The starting design was a helical minibinder of 65 residues, set against a largely hydrophobic surface of a short-chain dehydrogenase/reductase (SDR) from Rhodospirillales. All structures and changes in binding described here were computed, and none was confirmed by measurement.

Target sequence: MRAVVIGASAGLGLALAEELARRGDRLLLVARDGRDLDASARDLSLRYGTEVDWLAADLGLEDASGLAQAMVGRLGGIDAAFLVAGLGDDADDGAMAESLLRRLAAVNFTGPVAVINALLPDLLRSSPEAHLIGIGSVAAIRGRSRNMVYGAAKRGLEFYFEALRHRLSGTGCSVQFYRVGFMDTTMLGNRTAGLLVASPASIARKIVARLGKRRGMAYLPRWWGLIALGLRLLPWALYRRLKI

Starting binder: MSKEERKGYEFARKFLIKLVKKYAKYSGKSKDPKYQEFLGKMKKAKTEKTLKTLFYKAVRYLFEQ

In silico complex, binder last:
């Protein structure tokens, strides 16, 4: 399988790249810093004996058509795209400088959407099947006074992937979107802080094991679905009192 | 269910129980017998499906009072 991992320099993106390399897939790693990508690509190629290439790109700045053409050219076609890139900031609480606000929206939403849109023709040419995987966040469950622009962008990305899944239904291209919880649960009042933080490796294994399966929209880890249910159904009179 | 998944489920169950208790307190229903029945069932719930159903019923009951 010829796969691009966008946001591959660290965390879940790097864990996905490793899982795909272990399968023997041909990879293109995409992120901002080429030095980290070069090191990772060499390491994965040596450890798993597969072709791993890299491309430095900034989704907030790039021409989406040019970037998509470069990705497809480097791989010699494309069978899967994993959209993992994300950018957050501690100042994302309604007082953020306009330039940083615009950058968060570009990196987390408009850039990714533009790149996916440009890749669609090549994904639809894949045989026997293609895969498009998006990564959201539990920060997007319900609006709160933190991660305001980030959460809005990831919510928008979730909507876009749901629309893609509908549009590509009946094609050879499966669409899946995972809302991932890496957050420390202490903000939810858990005295056992840090015990429930999911490892990037465990999440990556589940995503790869589920490629092309029927479930298109899910929480990882799965139990975040219960947290999401509680937070979304809470009446405003109670929600406004949560310090999250 | 793995040990990791079971721990996560138990955390999420306790979180939902905490929310139902807060809602009962806010609405003055902490001693309501039907609420206490839902709470007791949530404390013993073993599956996501059962827990979701109980949470919905408890919230609707408390909201509609």
């Amino acid at each position: 399988m010829r796969a691009v991992v966008i946001g591959a320099s660290a965390g879940l993106g790097l864990a996905l790249a490793e899982e795909l390399a272990r399968r023997g897939d041909r990879l293109l790693l995409v992120a901002r810093d080429g030095r980290d990508l070069d090191a990772s690509a060499r390491d994965l190629s040596l450890r798993y004996g597969t072709e791993v290439d890299w491309l430095a790109a900034d989704l907030g700045l790039e021409d989406a058509s040019g970037l998509a053409q470069a990705m497809v050219g480097r791989l010699g076609g494309i069978d899967a795209a994993f959209l993992v890139a994300g950018l957050g900031d501690d100042a994302d609480d309604g007082a953020m400088a306009e330039s940083l606000l615009r950058r968060l929206a570009a990196v987390n939403f408009t850039g990714p959407v533009a790149v996916i849109n440009a890749l669609l023709p090549d994904l639809l040419r894949s045989s026997p099947e293609a895969h498009l995987i998006g990564i959201g966040s539990v920060a997007a469950i319900r609006g709160r006074s933190r991660n305001m622009v980030y959460g809005a962008a990831k919510r928008g990305l979730e909507f876009y992937f749901e629309a893609l899944r509908h549009r590509l239904s009946g094609t050879g291209c499966s669409v899946q979107f995972y809302r991932v919880g890496f957050m420390d649960t202490t903000m939810l009042g858990n005295r056992t802080a840090g015990l429930l933080v999911a490892s990037p490796a465990s999440i990556a294994r589940k995503i790869v094991a589920r490629l092309g399966k029927r479930r298109g929209m899910a929480y990882l880890p799965r139990w975040w679905g219960l947290i999401a249910l509680g937070l979304r159904l809470l009446p405003w009179a109670l929600y406004r009192r949560l310090k999250i | 269910m793995s040990k990791e998944e079971r721990k996560g489920y138990e955390f999420a169950r306790k979180f939902l129980i905490k929310l139902v208790k807060k809602y009962a307190k806010y609405s003055g229903k902490s001693k309501d017998p039907k609420y206490q029945e839902f709470l007791g069932k949530m404390k013993k719930a073993k599956t996501e499906k059962t827990l979701k159903t109980l949470f919905y019923k408890a919230v609707r009951y408390l909201f509609e009072q």

From binder helix 1, Phe11 and Phe15 lay against target Leu188 and Ile227, while Leu19, Tyr23 and Tyr26 followed the target from Gly230 to Leu238. Helix 3 covered target Leu229 and Leu233, and both helices converged on Leu226. Binder Glu5 and Glu48 formed salt bridges with target Lys206 and Arg222, respectively. Throughout, residues numbered up to 65 are the binder's and higher numbers are the target's.

## Trial 1: K7A and Y23W

Lys7 grazed Leu196, and Tyr23 rested on Pro235 and Leu238. Together, the K7A and Y23W substitutions were predicted to enhance affinity, and the variant became the running best. Ala7 met Leu195, while Trp23 kept the tyrosine's partners and added Leu234. The larger ring plausibly buried more nonpolar surface, although either change could have supplied the gain.

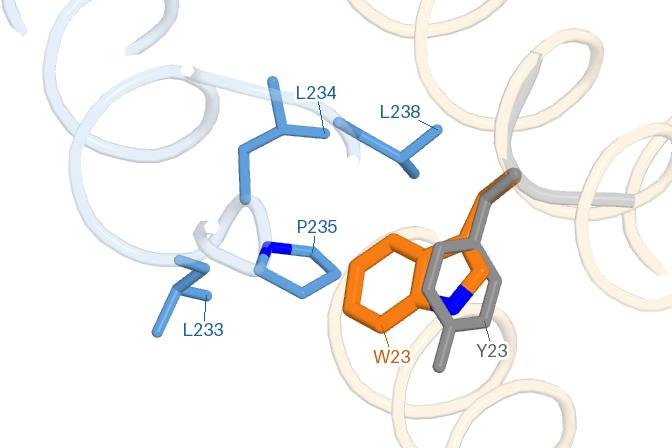
Y23W beside target Leu233, Leu234, Pro235 and Leu238, with the old side chain gray, the new one orange and target residues blue. Only one of the repeated predictions is pictured each time, with dashes for its possible hydrogen bonds; only those that persist from model to model count as bonds in the text.

## Trial 2: Y26H and E48Y

Tyr26 lay on Ala237 and Leu238, and Glu48 touched Leu226 while pairing with Arg222. The computed effect of Y26H and E48Y on binding was favorable, and both were carried forward. His26 retained only Leu238, whereas Tyr48 spanned Arg222, Trp223 and Leu226. Aromatic packing may have outweighed the lost salt bridge, though the changes were not tested separately.

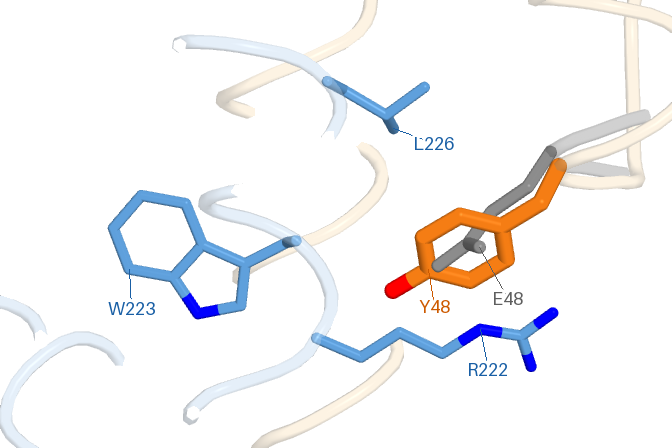
E48Y with target Arg222, Trp223 and Leu226.

## Trial 3: Y9I and Y56R

Tyr9 contacted Leu226, and Tyr56 in helix 3 covered Leu229 and Leu233. With Y9I and Y56R, binding was expected to be essentially untouched, and neither was kept. Ile9 only brushed Trp223, Arg56 held Leu229 alone, and the Glu5 salt bridge disappeared, suggesting that the lost contacts were dispensable.

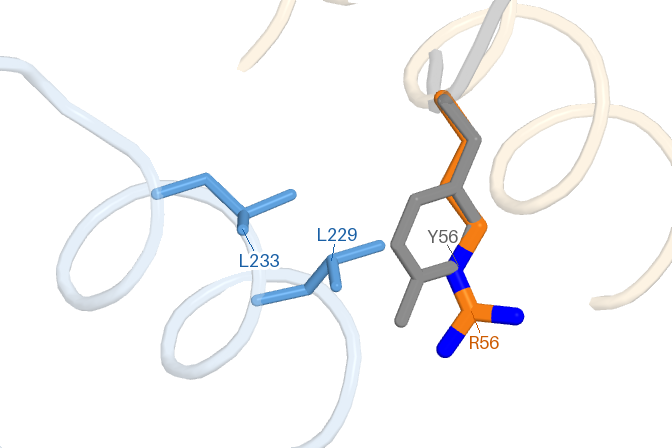
Y56R with target Leu229 and Leu233.

## Trial 4: L16G and K52V

Leu16 and Lys52 met Leu226 from different helices, and Lys52 also reached Leu229. The L16G and K52V substitutions were predicted to reduce affinity sharply and were discarded. The binder could not be placed reliably, so its new contacts were unknown. Glycine may have both removed packing and destabilized helix 1.

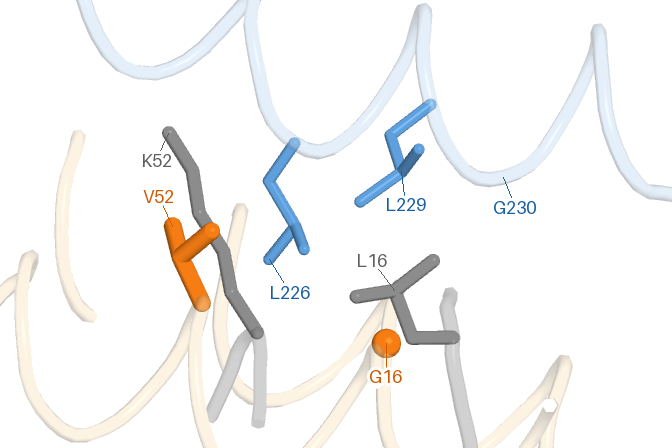
K52V and L16G with target Leu226, Leu229 and Gly230.

## Trial 5: E4S, F11I, L16V and K52Q

Glu4 touched Leu195, and Phe11 sat among Leu188, Asn190, Leu196, Trp223 and Ile227. Leu16 and Lys52 shared Leu226. The modelled effect of the four changes was strongly detrimental, and the running best stood. No dependable binding mode emerged. Isoleucine and valine, branched close to the backbone, may have filled the space of the original side chains poorly.

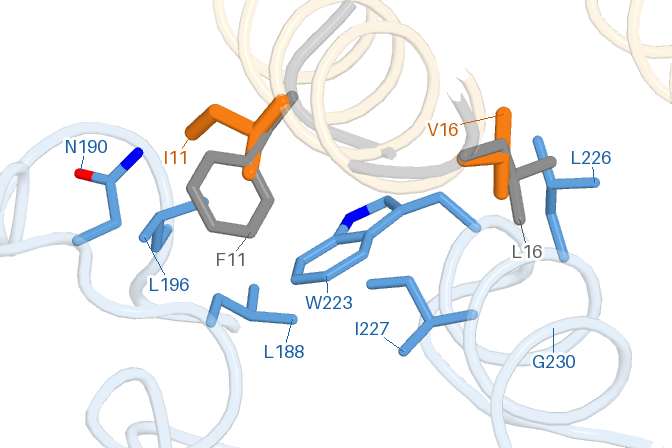
F11I and L16V with target residues including Leu188, Leu196, Trp223 and Leu226.

## Trial 6: Y48G and F55P

In helix 3, Tyr48 covered Arg222, Trp223 and Leu226, and Phe55 covered Leu229, Gly230 and Leu233. With Y48G and F55P, binding was expected to be severely compromised, and the pair was dropped. Gly48 scarcely reached Leu226, and Pro55 only skimmed Leu233. Removing two rings probably cost much buried surface, and both replacements tend to disrupt helices.

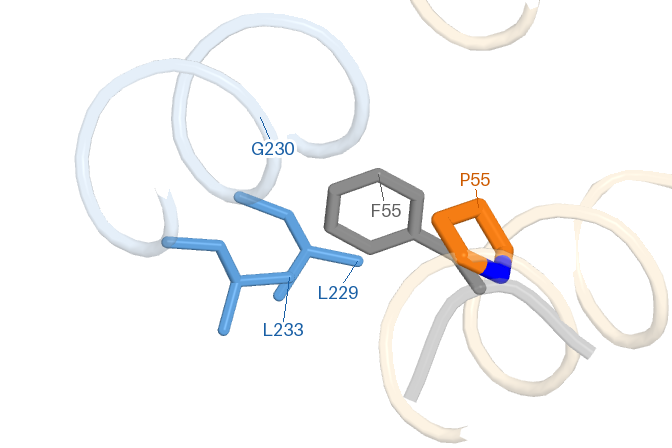
F55P with target Leu229, Gly230 and Leu233.

## Trial 7: E5D, F15V, L16A and Y48H

Glu5 paired with Lys206, Phe15 contacted Leu188, Ile227 and Leu231, and Leu16 and Tyr48 both bordered Leu226. The four substitutions greatly reduced predicted affinity and were not retained. The binder's position became uncertain. Every replacement was smaller, so a cumulative loss of packing was a plausible cause.

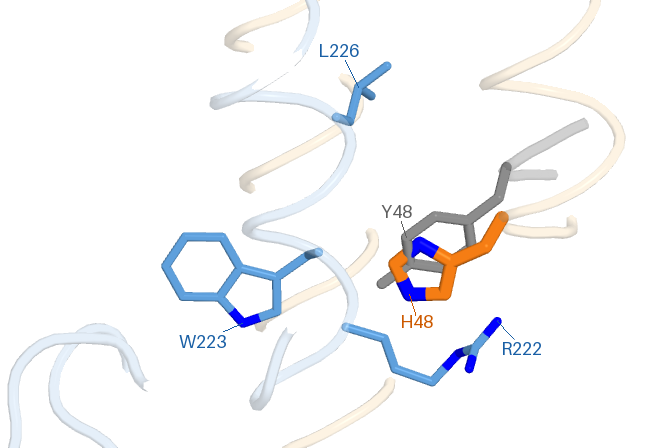
Y48H with target Arg222, Trp223 and Leu226.

## Trial 8: Y9F, L16D, H26F and Y56R

Tyr9 and Leu16 lay on Leu226, His26 on Leu238, and Tyr56 on Leu229 and Leu233. The computed effect of these changes was detrimental, leaving the running best in place. Phe9 kept Leu226 and Phe26 added Ala237, but Arg56 lost Leu233 and Asp16 merely skirted Leu226, Ile227 and Gly230. A carboxylate beside this nonpolar patch was a likely liability.

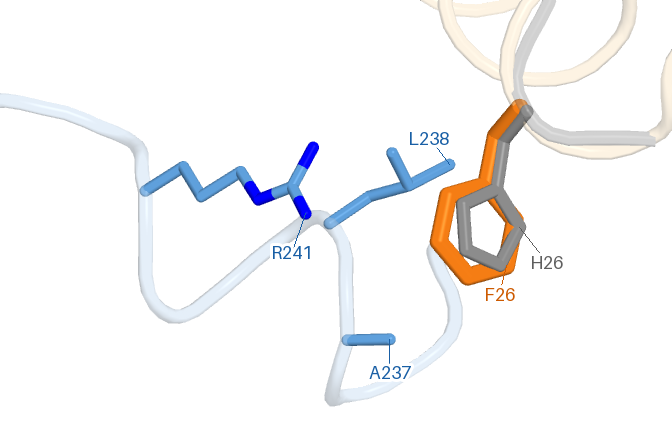
H26F with target Ala237, Leu238 and Arg241.

## Trial 9: F11N, A12N, L16I and K52R

Phe11 and Ala12 shared Trp223 and Ile227, while Ala12, Leu16 and Lys52 surrounded Leu226. With all four replaced, binding was expected to be badly compromised, and the variant was set aside. No trustworthy complex was obtained. Two polar amides probably suited the hydrophobic surface poorly, since burying them sacrifices hydrogen bonds to water.

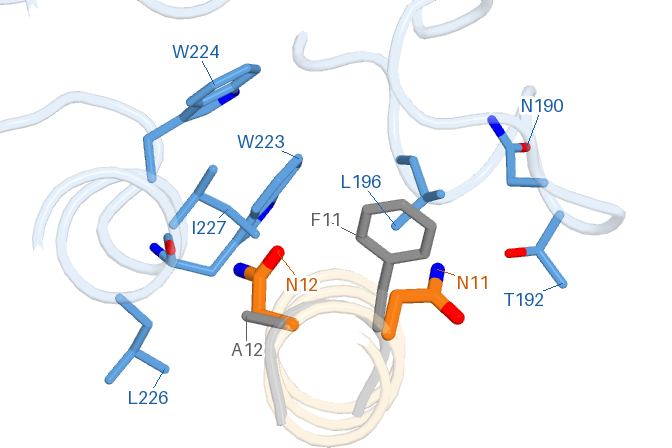
A12N and F11N, with the variant laid onto the earlier design's pose, near target Leu196, Trp223, Leu226 and Ile227.

## Trial 10: F11Q and L16M

Phe11 bridged the target segments around Leu188 and Trp223, and Leu16 touched Leu226. The F11Q and L16M substitutions were predicted to reduce affinity greatly and were rejected. Met16 preserved the Leu226 contact, but Gln11 made only glancing contact with Leu195 and Leu196. Loss of the phenyl ring was therefore the likelier cause, though it was not isolated.

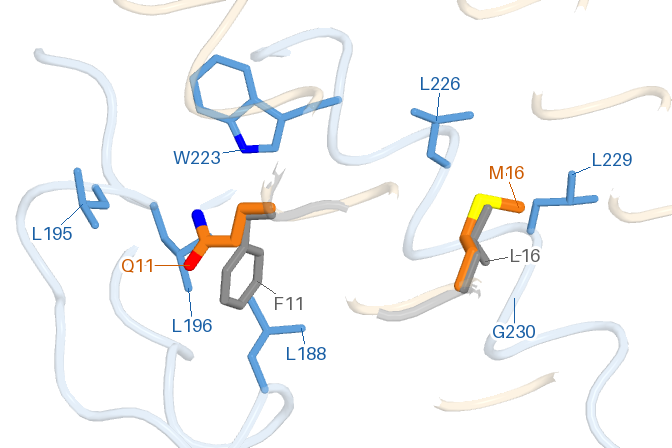
F11Q and L16M with target residues including Leu188, Leu195, Leu196, Trp223 and Leu226.

## Trial 11: A12M and L19H

Ala12 fitted against Trp223, Leu226 and Ile227, and Leu19 against Gly230 and Leu234. The modelled effect of A12M and L19H was highly detrimental, and neither was adopted. The binder had no well-defined placement. Methionine may have crowded a site sized for alanine, or histidine may have been too polar for its neighbors.

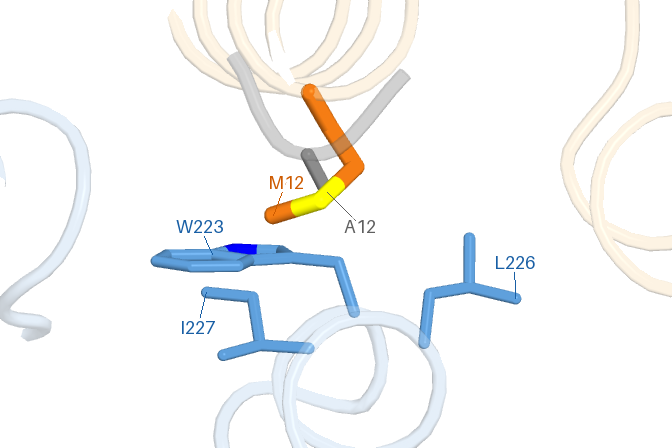
A12M with target Trp223, Leu226 and Ile227.

## Trial 12: E5D and Y48W

Glu5 bridged to Lys206, and Tyr48 lay across Arg222, Trp223 and Leu226. With E5D and Y48W, binding was expected to be much weaker, so the running best was unchanged. Asp5 lost the salt bridge. Trp48 kept the tyrosine's partners, but Leu51 and Lys52 left Leu226 and Ala12 left Trp223. The bulkier ring may have displaced its neighbors, although the shortened acid could also have contributed.

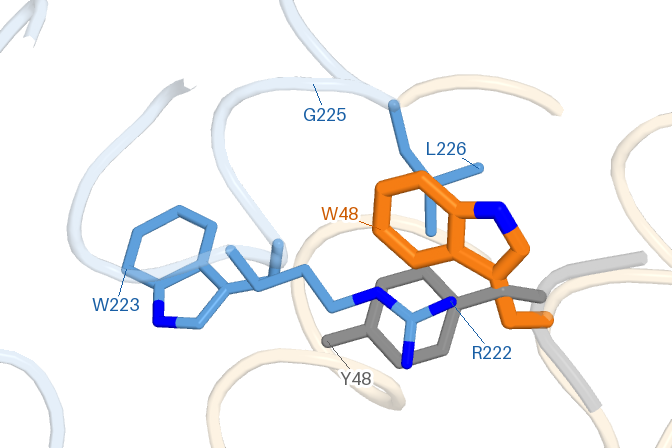
Y48W with target Arg222, Trp223, Gly225 and Leu226.

## Trial 13: E5Q and Y56F

E5Q removed the charge facing Lys206, and Y56F removed the hydroxyl from a ring resting on Leu229 and Leu233. The substitutions markedly reduced predicted affinity and were discarded. Gln5 only grazed Lys206, and Phe56 retained just a light touch on Leu233. The contacts did not explain so large a penalty, since trial 3 had tolerated similar losses.

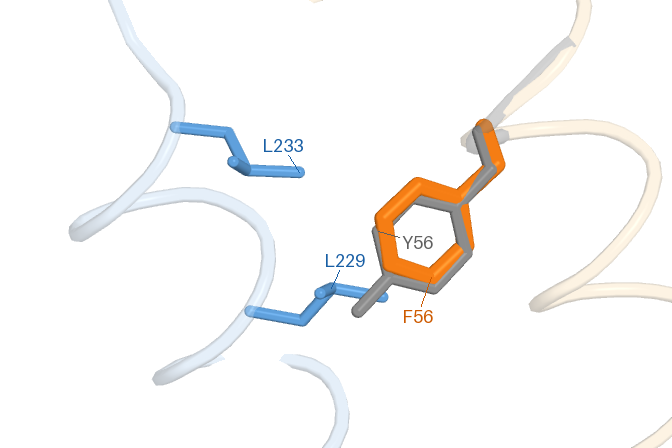
Y56F with target Leu229 and Leu233.

## Trial 14: L16T and K22N

Leu16 sat on Leu226, while Lys22 lightly touched Leu238 and Leu242. The computed effect of L16T and K22N was strongly detrimental, and both were dropped. No reliable arrangement was found. Threonine and asparagine favor helices less than the residues they replaced and offer less nonpolar surface, either of which could have mattered.

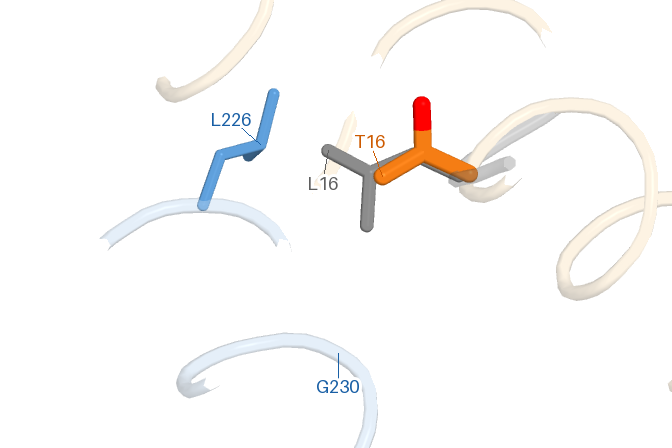
L16T with target Leu226 and Gly230.

## Trial 15: G8M and W23M

Gly8 lay just within reach of Leu196 and Trp223, and Trp23 covered Leu234, Pro235 and Leu238. With G8M and W23M, binding was expected to be severely compromised, and the running best remained. Met23 kept the same partners, while Met8 settled on Trp223, which Phe11 no longer contacted. Added bulk at position 8 may have shifted helix 1, and methionine may have been a poor substitute for the broad indole.

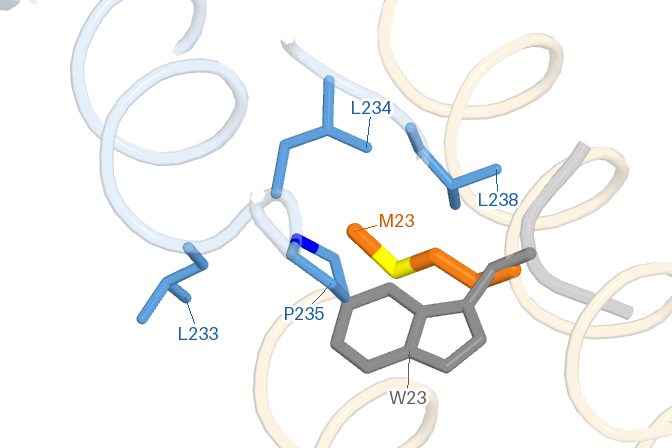
W23M with target Leu233, Leu234, Pro235 and Leu238.

## Trial 16: Y9I, K22M, F38L and L51V

Tyr9 and Leu51 contacted Leu226, Lys22 brushed Leu238 and Leu242, and Phe38 in helix 2 had no persistent target contact. The four substitutions were predicted to enhance affinity and were carried forward. Met22 packed against Leu238 and Leu242, and Leu19 also gained Leu242. Val51 kept Leu226, Ile9 grazed Trp223, Leu38 stayed off the interface, and the Glu5 salt bridge was lost. Better nonpolar coverage around Leu242 was a plausible source of the gain, although no single change could be credited.

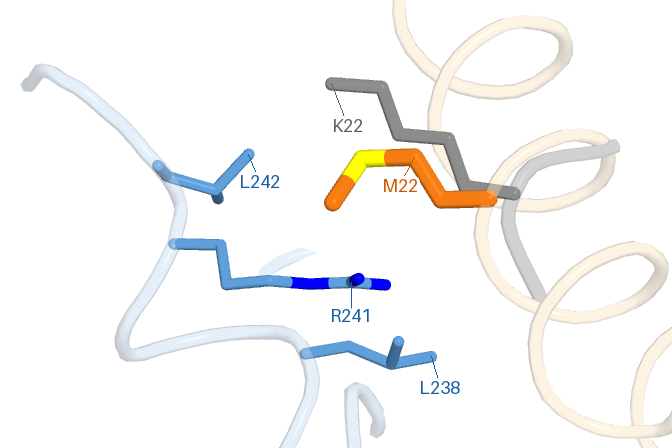
K22M with target Leu238, Arg241 and Leu242.

## The resulting design and the target's preferences

The trial 16 design was the best overall, with predicted binding far better than that of the start. It carried K7A, Y9I, K22M, Y23W, Y26H, F38L, E48Y and L51V.

Final binder: MSKEERAGIEFARKFLIKLVKMWAKHSGKSKDPKYQELLGKMKKAKTYKTVKTLFYKAVRYLFEQ

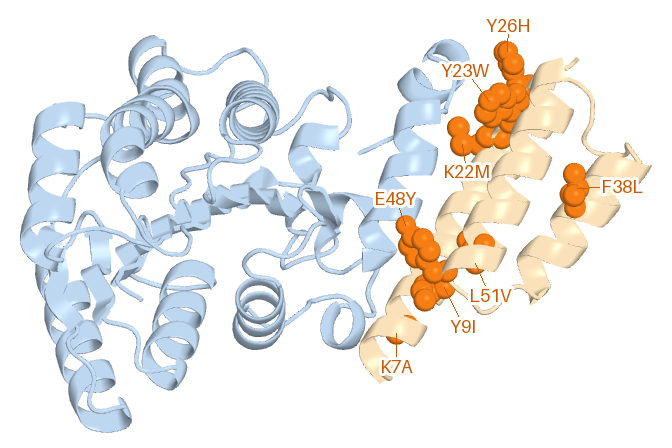
The final complex, with the target pale blue, the binder pale orange and side chains that differ from the start as orange spheres.

The predictions favored continuous nonpolar coverage of the target from Trp223 to Leu242. On helix 1, this meant aromatic rings at positions 11 and 15, a small residue at 12, and leucines at 16 and 19, extended by methionine at 22 and tryptophan at 23. On helix 3, they favored tyrosine at 48 against Arg222 and Trp223, aliphatic contact with Leu226 from positions 51 and 52, and Phe55 and Tyr56 over Leu229. Because changes always came in groups, these preferences remained inferences.

The predictions disfavored variants with smaller or polar residues in the hydrophobic center, glycine or proline substitutions in the contacting helices, methionine at 8 or 12, or tryptophan at 48. Neither starting salt bridge was needed in the best design, although every variant that replaced Glu5 itself fared poorly.